The binder covered a patch on the epsilon subunit of a TACK group CO dehydrogenase/acetyl-CoA synthase complex, made up of a helix face with hydrophobic and basic residues and the loops beside it. All structures and binding effects here were predicted by computation, not measured in a laboratory.

Target sequence: MASILPSRTSPYETGNIPGPQMALSPDKAPTIYAALTKRAKNPLLIVGKYVLEFELDGKLLIDYAIEIARKRDMPIVATAHTLKGFLERNFPAVSMGLVDIVNRLQDPNFTVDPRKPPPHDLVLFLGITYQFASQGLSTLKHFAPHLKTITLCKWYHPNADWSFPNVKNEEWKQLLEAFIKALG

Starting minibinder: SEELREARIDVLIYFLENGLDSPRLGMTAQEFLEAFFDDEASQEAMMEAAEEELERRRAEAGQ

Modelled complex:
């Protein structure tokens, strides 16, 4: 029986979950998250500093972000000075601070991509530091009822609507690859 | 796909065993169904499939 709450939480991370509502973390998360992403009308990917720092078997996390966005024609918001990584790879992104994009997303008439009608109905987080991501996810959960969030972080984020469980890099790579494969 | 169907059933079985509207979770079983199905008939059919599968698993474990 697959669990939808993390059974692999480290003691450190369970100590940081005092809130009443917790993200779902299903056993076959990549399959579910890909289906949600394919159903979204205006999905958005927000990335942070780790996309230029984390490698999974020699592949930089930014390359995973680009594959996701390309498969679904999804705009990327590049936070934490990561725009340069996208420019170097000839892939479009919009530069914005995390607090700024989170504030703008609270407005259901806001869209990063003028080709698609507002609102952004699904927001994916990848490569953002835990504390900043946790704050942004909490803000969106409480003040942006028009959207849902998926975090693709290797750490469980209870403030998201959907999260991976706590995983090590080998399993994280497998989850990201399965998600990308399921996107089509 | 069959994998997606099985994944949804596993989640719905979790809700059936732990509460369809638990205040500890960020969504209810109904909200979960609405994320994937626009009509009530499809939502009910999926819930019925999960209930049947749970009953099947319990019979295998309990006999």
């Amino acid at each position: 029986m697959a669990s939808i709450l993390p059974s692999r939480t480290s003691p450190y991370e369970t100590g940081n979950i005092p809130g009443p509502q917790m993200a779902l973390s299903p056993d076959k998360a990549p399959t579910i998250y890909a289906a949600l992403t394919k159903r979204a009308k205006n999905p958005l990917l927000i990335v942070g500093k780790y996309v230029l720092e984390f490698e999974l078997d020699g592949k930089l996390l930014i390359d995973y972000a680009i594959e996701i966005a390309r498969k679904r024609d999804m705009p990327i918001v590049a936070t934490a000075h990561t725009l340069k990584g996208f420019l170097e790879r000839n892939f479009p992104a919009v530069s914005m601070g995390l607090v700024d994009i989170v504030n703008r997303l609270q407005d259901p008439n806001f869209t990063v991509d003028p080709r698609k009608p507002p609102p952004h109905d699904l927001v994916l987080f990848l490569g953002i530091t835990y504390q900043f991501a946790s704050q942004g996810l909490s803000t969106l959960k409480h003040f942006a009822p028009h959207l849902k969030t998926i975090t693709l972080c290797k750490w469980y984020h209870p403030n998201a609507d959907w999260s991976f469980p706590n995983v090590k890099n080998e399993e994280w790579k497998q989850l990201l690859e399965a998600f990308i494969k399921a996107l089509g | 796909s069959e994998e997606l169907r099985e994944a949804r059933i596993d989640v719905l079985i979790y809700f059936l065993e732990n509460g369809l509207d638990s205040p500890r979770l960020g969504m209810t079983a109904q909200e979960f169904l609405e994320a994937f199905f626009d009509d009530e008939a499809s939502q009910e059919a999926m819930m019925e499939a999960a209930e049947e599968e749970l009953e099947r698993r319990r019979a295998e474990a309990g006999q």

Initially, the binder's first helix lay against target Lys28, Thr31, Ile32 and Ala35. The following loop made backbone hydrogen bonds to target Met22, and the second helix reached target Leu36, Arg39 and Trp162. Each trial modified the baseline, meaning the best design so far.

## Trial 1

For the Asp10Val + Phe15Leu + Arg24Ile + Phe37Trp variant, predicted binding was far worse. Binder Phe15 had rested on target Leu24, and the Arg24 backbone had bonded to target Met22. The variant could not be placed reliably, so contacts could not identify a culprit.

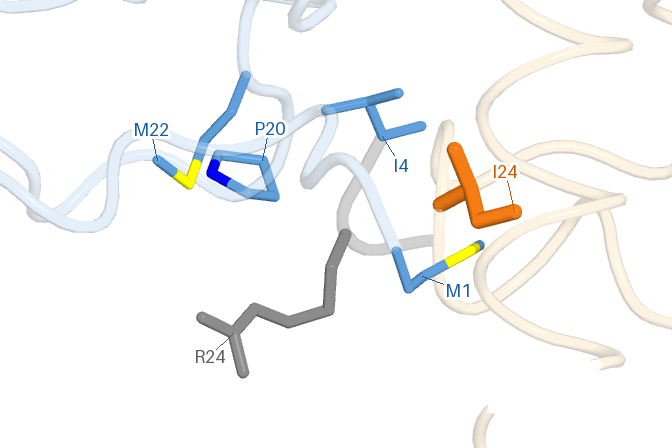
Arg24Ile overlaid on the earlier pose, with the old side chain gray, the new one orange, and target Met1, Ile4, Pro20 and Met22 blue. In every panel, a dashed line is a polar contact in that particular model; some don't hold up in repeat predictions, and the text doesn't count them.

## Trial 2

The Val11Leu + Met27Tyr + Ala35Gln + Arg57Tyr variant, modelled with the target, seemed a much weaker binder. Binder Val11 had contacted target Ile4, and Met27 had sat against target Leu24 and Trp162. Larger side chains may have crowded these sites, but no dependable pose emerged to check.

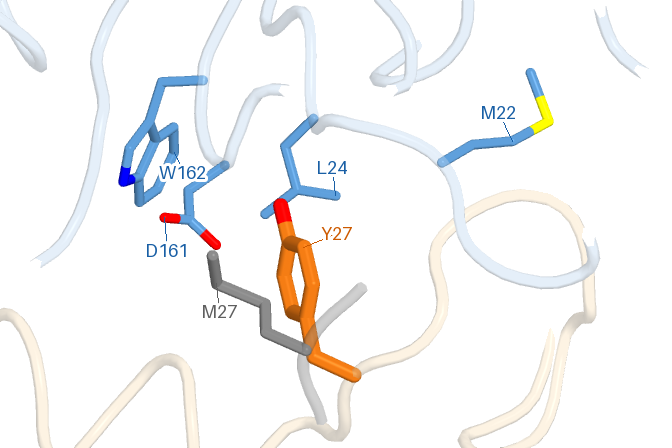
Met27Tyr overlaid on the earlier pose, with target Met22, Leu24, Asp161 and Trp162.

## Trial 3

When Ser22Asn + Ala35Gln + Glu40Pro + Glu52Arg was introduced, the predicted verdict was improvement, and this became the baseline. In the binder's second helix, Gln35 kept alanine's backbone bond to target Arg39, added packing against target Leu36, Lys148 and Trp162, and hydrogen-bonded to that tryptophan. The other three positions made no lasting contact before or after, but no substitution could be credited individually.

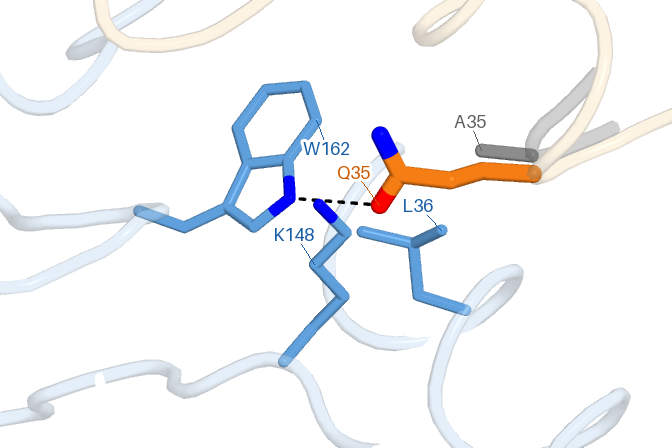
Ala35Gln with target Leu36, Lys148 and Trp162.

## Trial 4

For Glu44Arg, the interface was predicted to bind better, and the substitution was kept. Neither residue at this third-helix position steadily touched the target, so contacts did not explain the gain. Reducing the binder's excess negative charge was one possible cause.

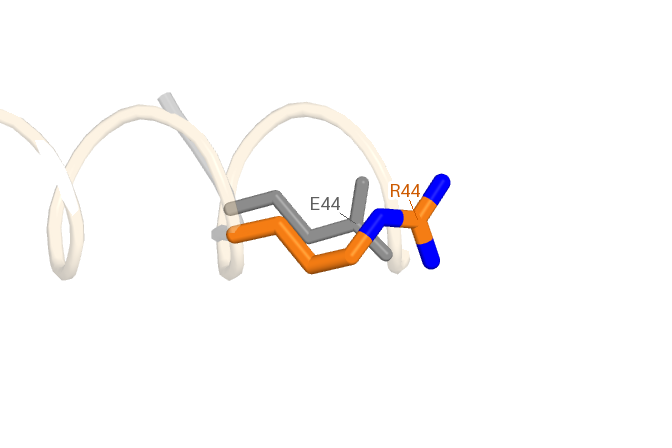
Glu44Arg, with no target residue close enough to draw.

## Trial 5

The modelled Arg8Leu variant appeared to be a stronger binder and became the baseline. Arg8, in the first helix, had made no persistent contact, whereas leucine grazed target Ile32. A nonpolar side chain plausibly suited the edge of this hydrophobic patch, even though binder Leu25 lost its packing against target Leu5.

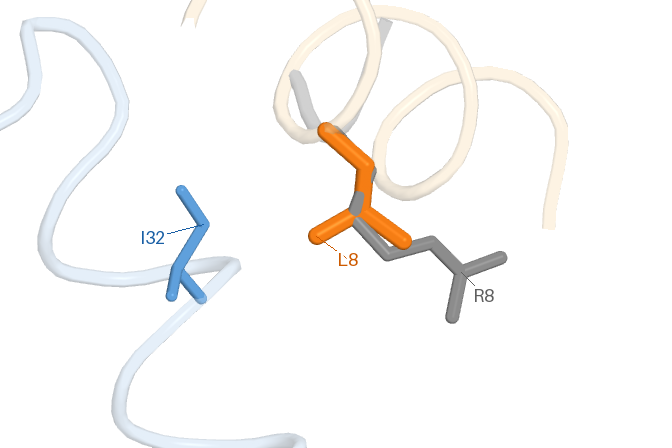
Arg8Leu with target Ile32.

## Trial 6

With Leu4Met + Leu25Phe + Gly26Asn + Glu34Ser, the computed verdict was severe impairment. Binder Met4 lacked leucine's contact with target Ile32, Ser34 lost a slight touch on target Arg39, and Phe25 gained nothing. Asn26 added hydrogen bonds to the target backbone at Met22, Pro158 and Ala160, so extra bonds were no guarantee of a better design.

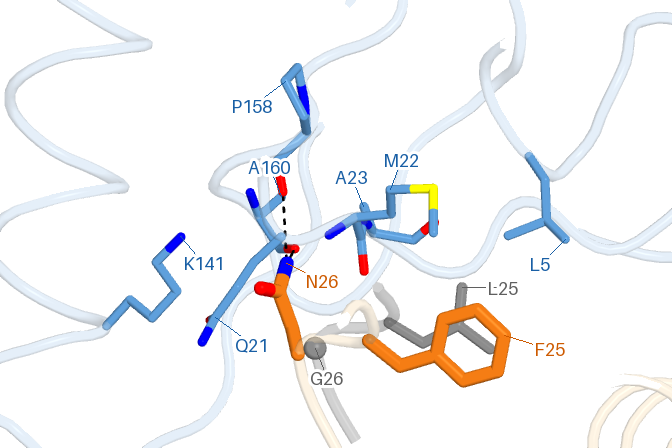
Gly26Asn and Leu25Phe, with target residues including Gln21, Met22, Pro158 and Ala160.

## Trial 7

For Ser1Asp, predicted binding was about the same, and the baseline stood. Neither residue at the binder's N-terminus held a contact with the target, which fitted the indifference to added charge there.

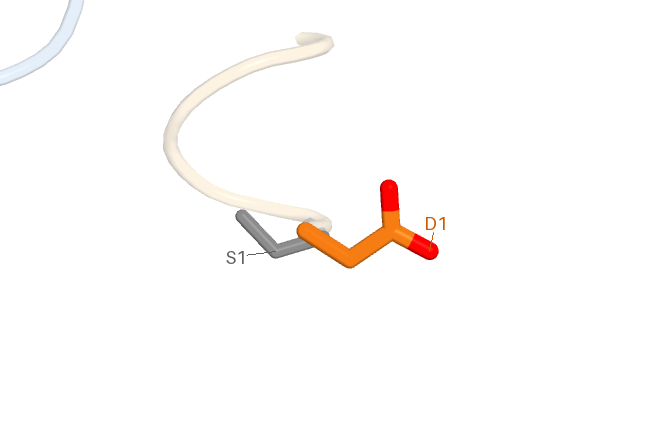
Ser1Asp, with no target residue near enough to show.

## Trial 8

The Gln35Ala reversion, modelled in the complex, seemed no different as a binder, so Gln35 stayed. Alanine kept the backbone bond to target Arg39 but gave up the contacts with target Leu36, Lys148 and Trp162. These looked dispensable in this baseline, suggesting that the other substitutions in trial 3 had contributed to its gain.

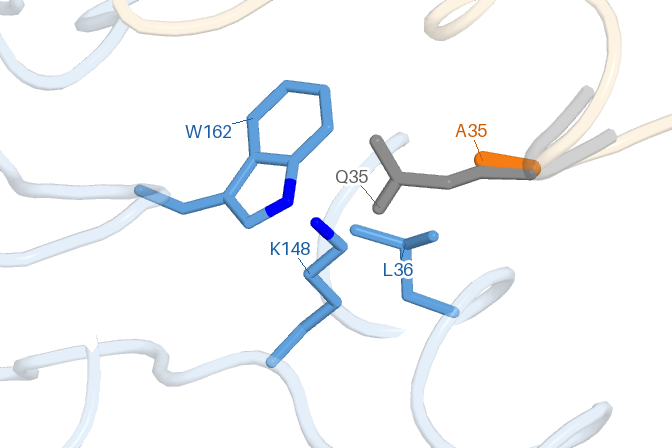
Gln35Ala with target Leu36, Lys148 and Trp162.

## Trial 9

When Asp10Tyr + Val11Phe + Arg24Met + Leu25Trp went in, the prediction was a large loss of binding. Binder Asp10, Val11 and Leu25 had only brushed the target, while Arg24 had bonded to the backbone of target Met22. Three new aromatics may have been too bulky, though the pose was too uncertain to tell.

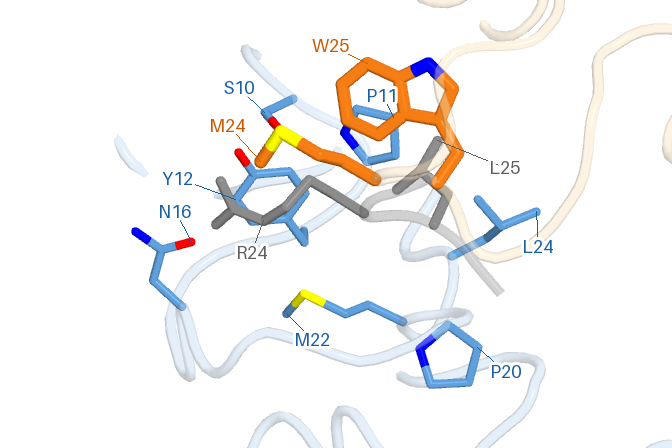
Arg24Met and Leu25Trp, with target residues including Tyr12, Pro20, Met22 and Leu24.

## Trial 10

For Arg24Ala, the interface was computed to bind worse. This binder loop residue lost its backbone bond to target Met22 and only skimmed target Pro20 and Met22. Alanine has the same backbone groups, so the arginine side chain probably helped position the loop for bonding.

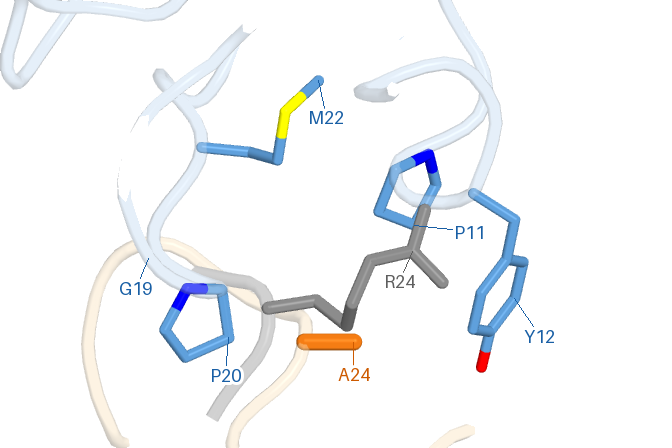
Arg24Ala with target Pro11, Tyr12, Gly19, Pro20 and Met22.

## Trial 11

The modelled Glu3Asp variant seemed about as strong a binder as the baseline and was not adopted. Binder Glu3 had packed against and hydrogen-bonded to target Thr31, whereas the shorter aspartate scarcely reached target Lys28 and Thr31. That bond apparently mattered little, perhaps because water competes well at an interface's rim.

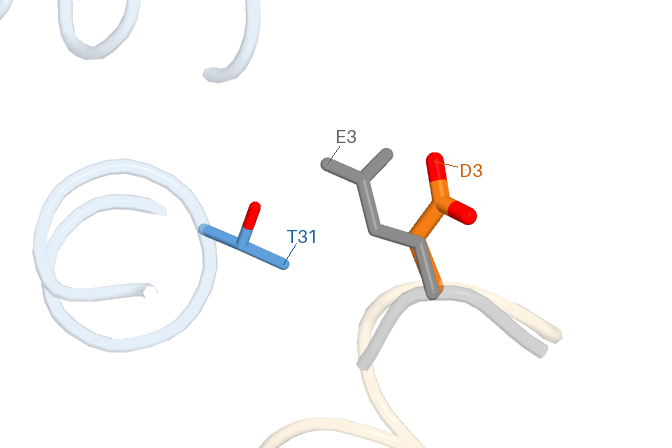
Glu3Asp with target Thr31.

## Trial 12

With Ala7Met + Leu8Val + Arg24Tyr + Gly26Tyr, the predicted verdict was major impairment. Binder Ala7 had nestled against target Lys28 and Ile32, Leu8 had grazed that isoleucine, and both loop residues had bonded to target Met22. Helix and loop changed together, and no trustworthy pose remained to separate their effects.

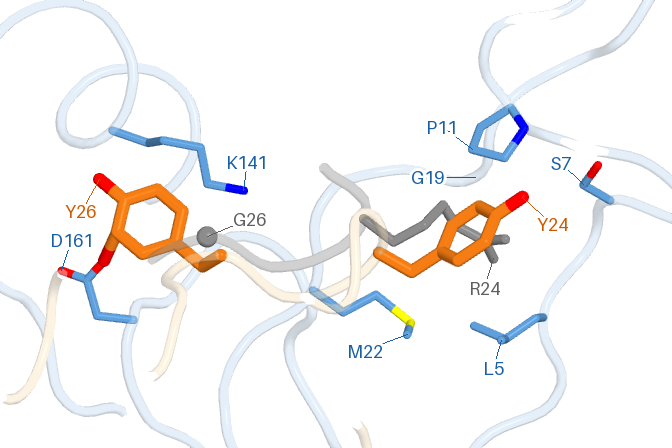
Arg24Tyr and Gly26Tyr, with target residues including Gly19, Met22 and Asp161.

## Trial 13

For Leu8Ala, predicted binding was far worse. Leucine's light touch on target Ile32 disappeared, a small change for so large an effect. Since leucine outperformed both arginine and alanine, its nonpolar bulk may have shielded the patch or supported the binder's own fold.

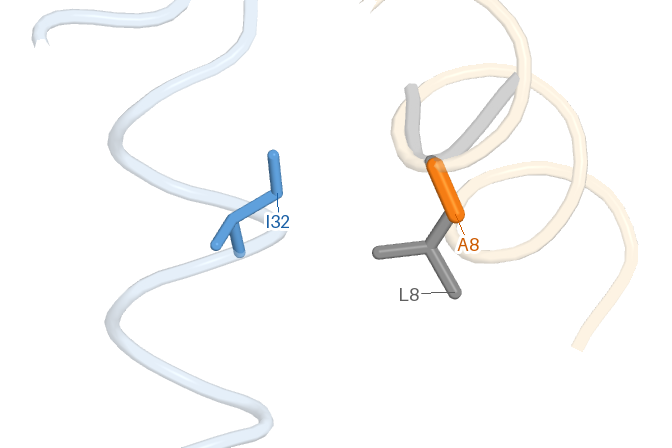
Leu8Ala with target Ile32.

## Trial 14

The Glu3Thr + Met27Phe + Gln35Phe + Phe37Glu variant, modelled with the target, looked a much weaker binder. Both new phenylalanines packed against target Trp162, and Glu37 stayed marginal, but the hydrogen bonds to target Thr31 and Trp162 vanished. Binder Gly26 also lost its bond to target Met22, and Phe36 its hold on target Ile32 and Arg39. Given trials 8 and 11, these indirect losses seemed the likelier cause.

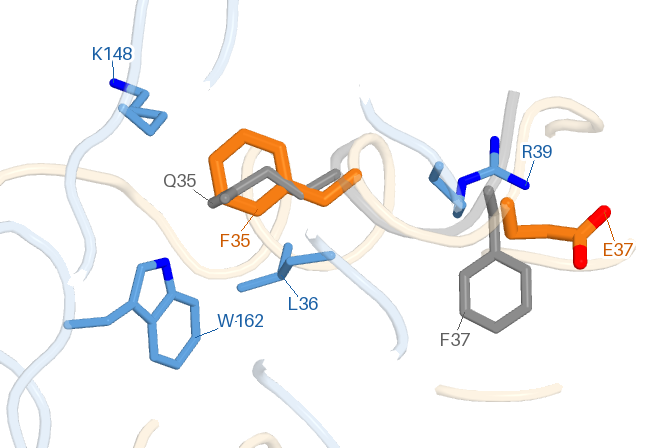
Gln35Phe and Phe37Glu with target Leu36, Arg39, Lys148 and Trp162.

## Trial 15

When Ala7Trp was introduced, computed binding fell sharply. Alanine had fitted against target Lys28 and Ile32, while tryptophan reached target Ile4, Pro26, Ile32 and Trp162. The binder shifted, and its Arg24 and Gly26 lost their backbone bonds to target Met22. The large ring apparently found room only by displacing the binder.

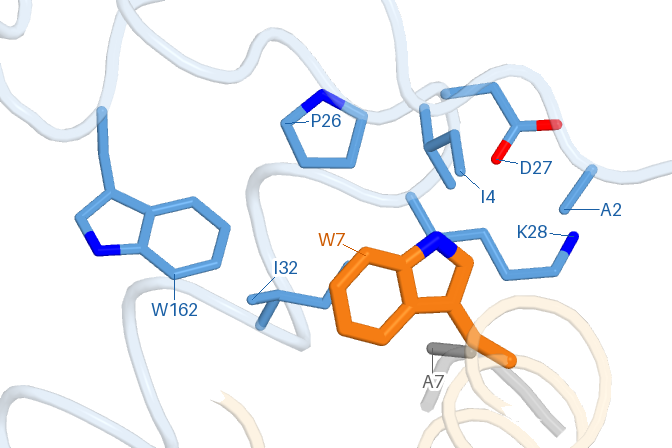
Ala7Trp, with target residues including Ile4, Pro26, Lys28, Ile32 and Trp162.

## Trial 16

For Leu25Lys, the interface was predicted to bind far worse. Leucine had lightly touched target Gln21 and Met22, whereas lysine brushed target Thr14 in a shifted pose, and both flanking backbone bonds to target Met22 were lost. Leucine may have held the loop in shape in a way a charged side chain could not.

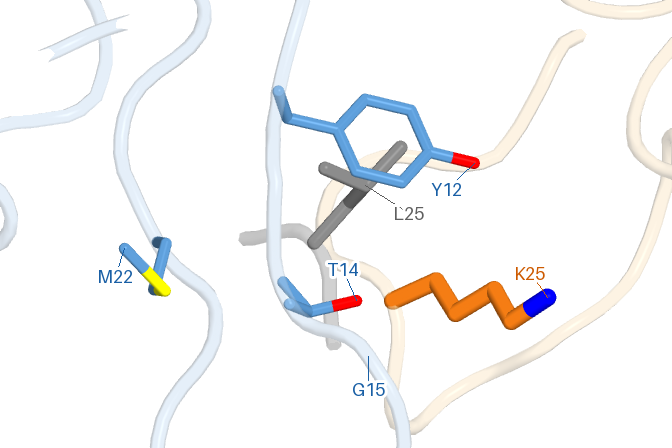
Leu25Lys with target Tyr12, Thr14, Gly15 and Met22.

## What the predictions favored

The best design came from trial 5 and carried Arg8Leu + Ser22Asn + Ala35Gln + Glu40Pro + Glu44Arg + Glu52Arg. It was predicted to bind far better than the start, with a confidently modelled interface.

Final sequence: SEELREALIDVLIYFLENGLDNPRLGMTAQEFLEQFFDDPASQRAMMEAAERELERRRAEAGQ

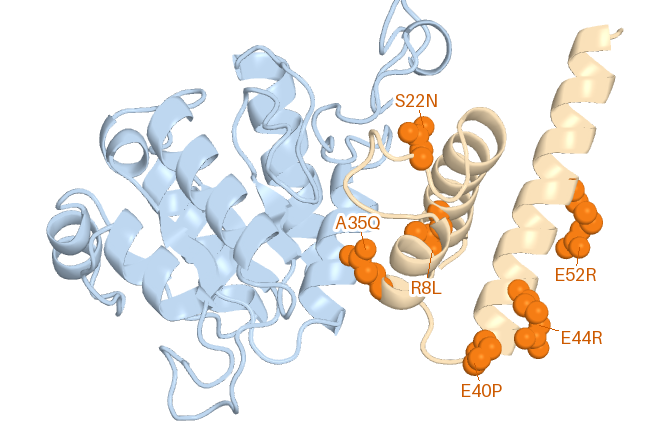
The final complex, with the target pale blue, the binder pale orange and side chains that differ from the start as orange spheres.

The predictions favored nonpolar cover around target Ile32, from binder Leu4, Phe36, a small Ala7 and a larger Leu8. Binder Phe15, Met27 and Phe32 covered target Leu24 and Trp162, and acidic Glu6 and Asp38 paired with target Lys28 and Arg39, although none of these five was tested alone. The favored binder loop was Arg24, Leu25 and Gly26, bonded backbone to backbone with target Met22.

Binder positions 1, 3 and 35 tolerated the single substitutions tried, and Arg44 helped without steady contact. The changes to avoid were bulk at position 7, shortening Leu8 or Arg24, and lysine at position 25. Every variant seen to lose a backbone bond to target Met22 was predicted to bind worse, whatever contacts it gained.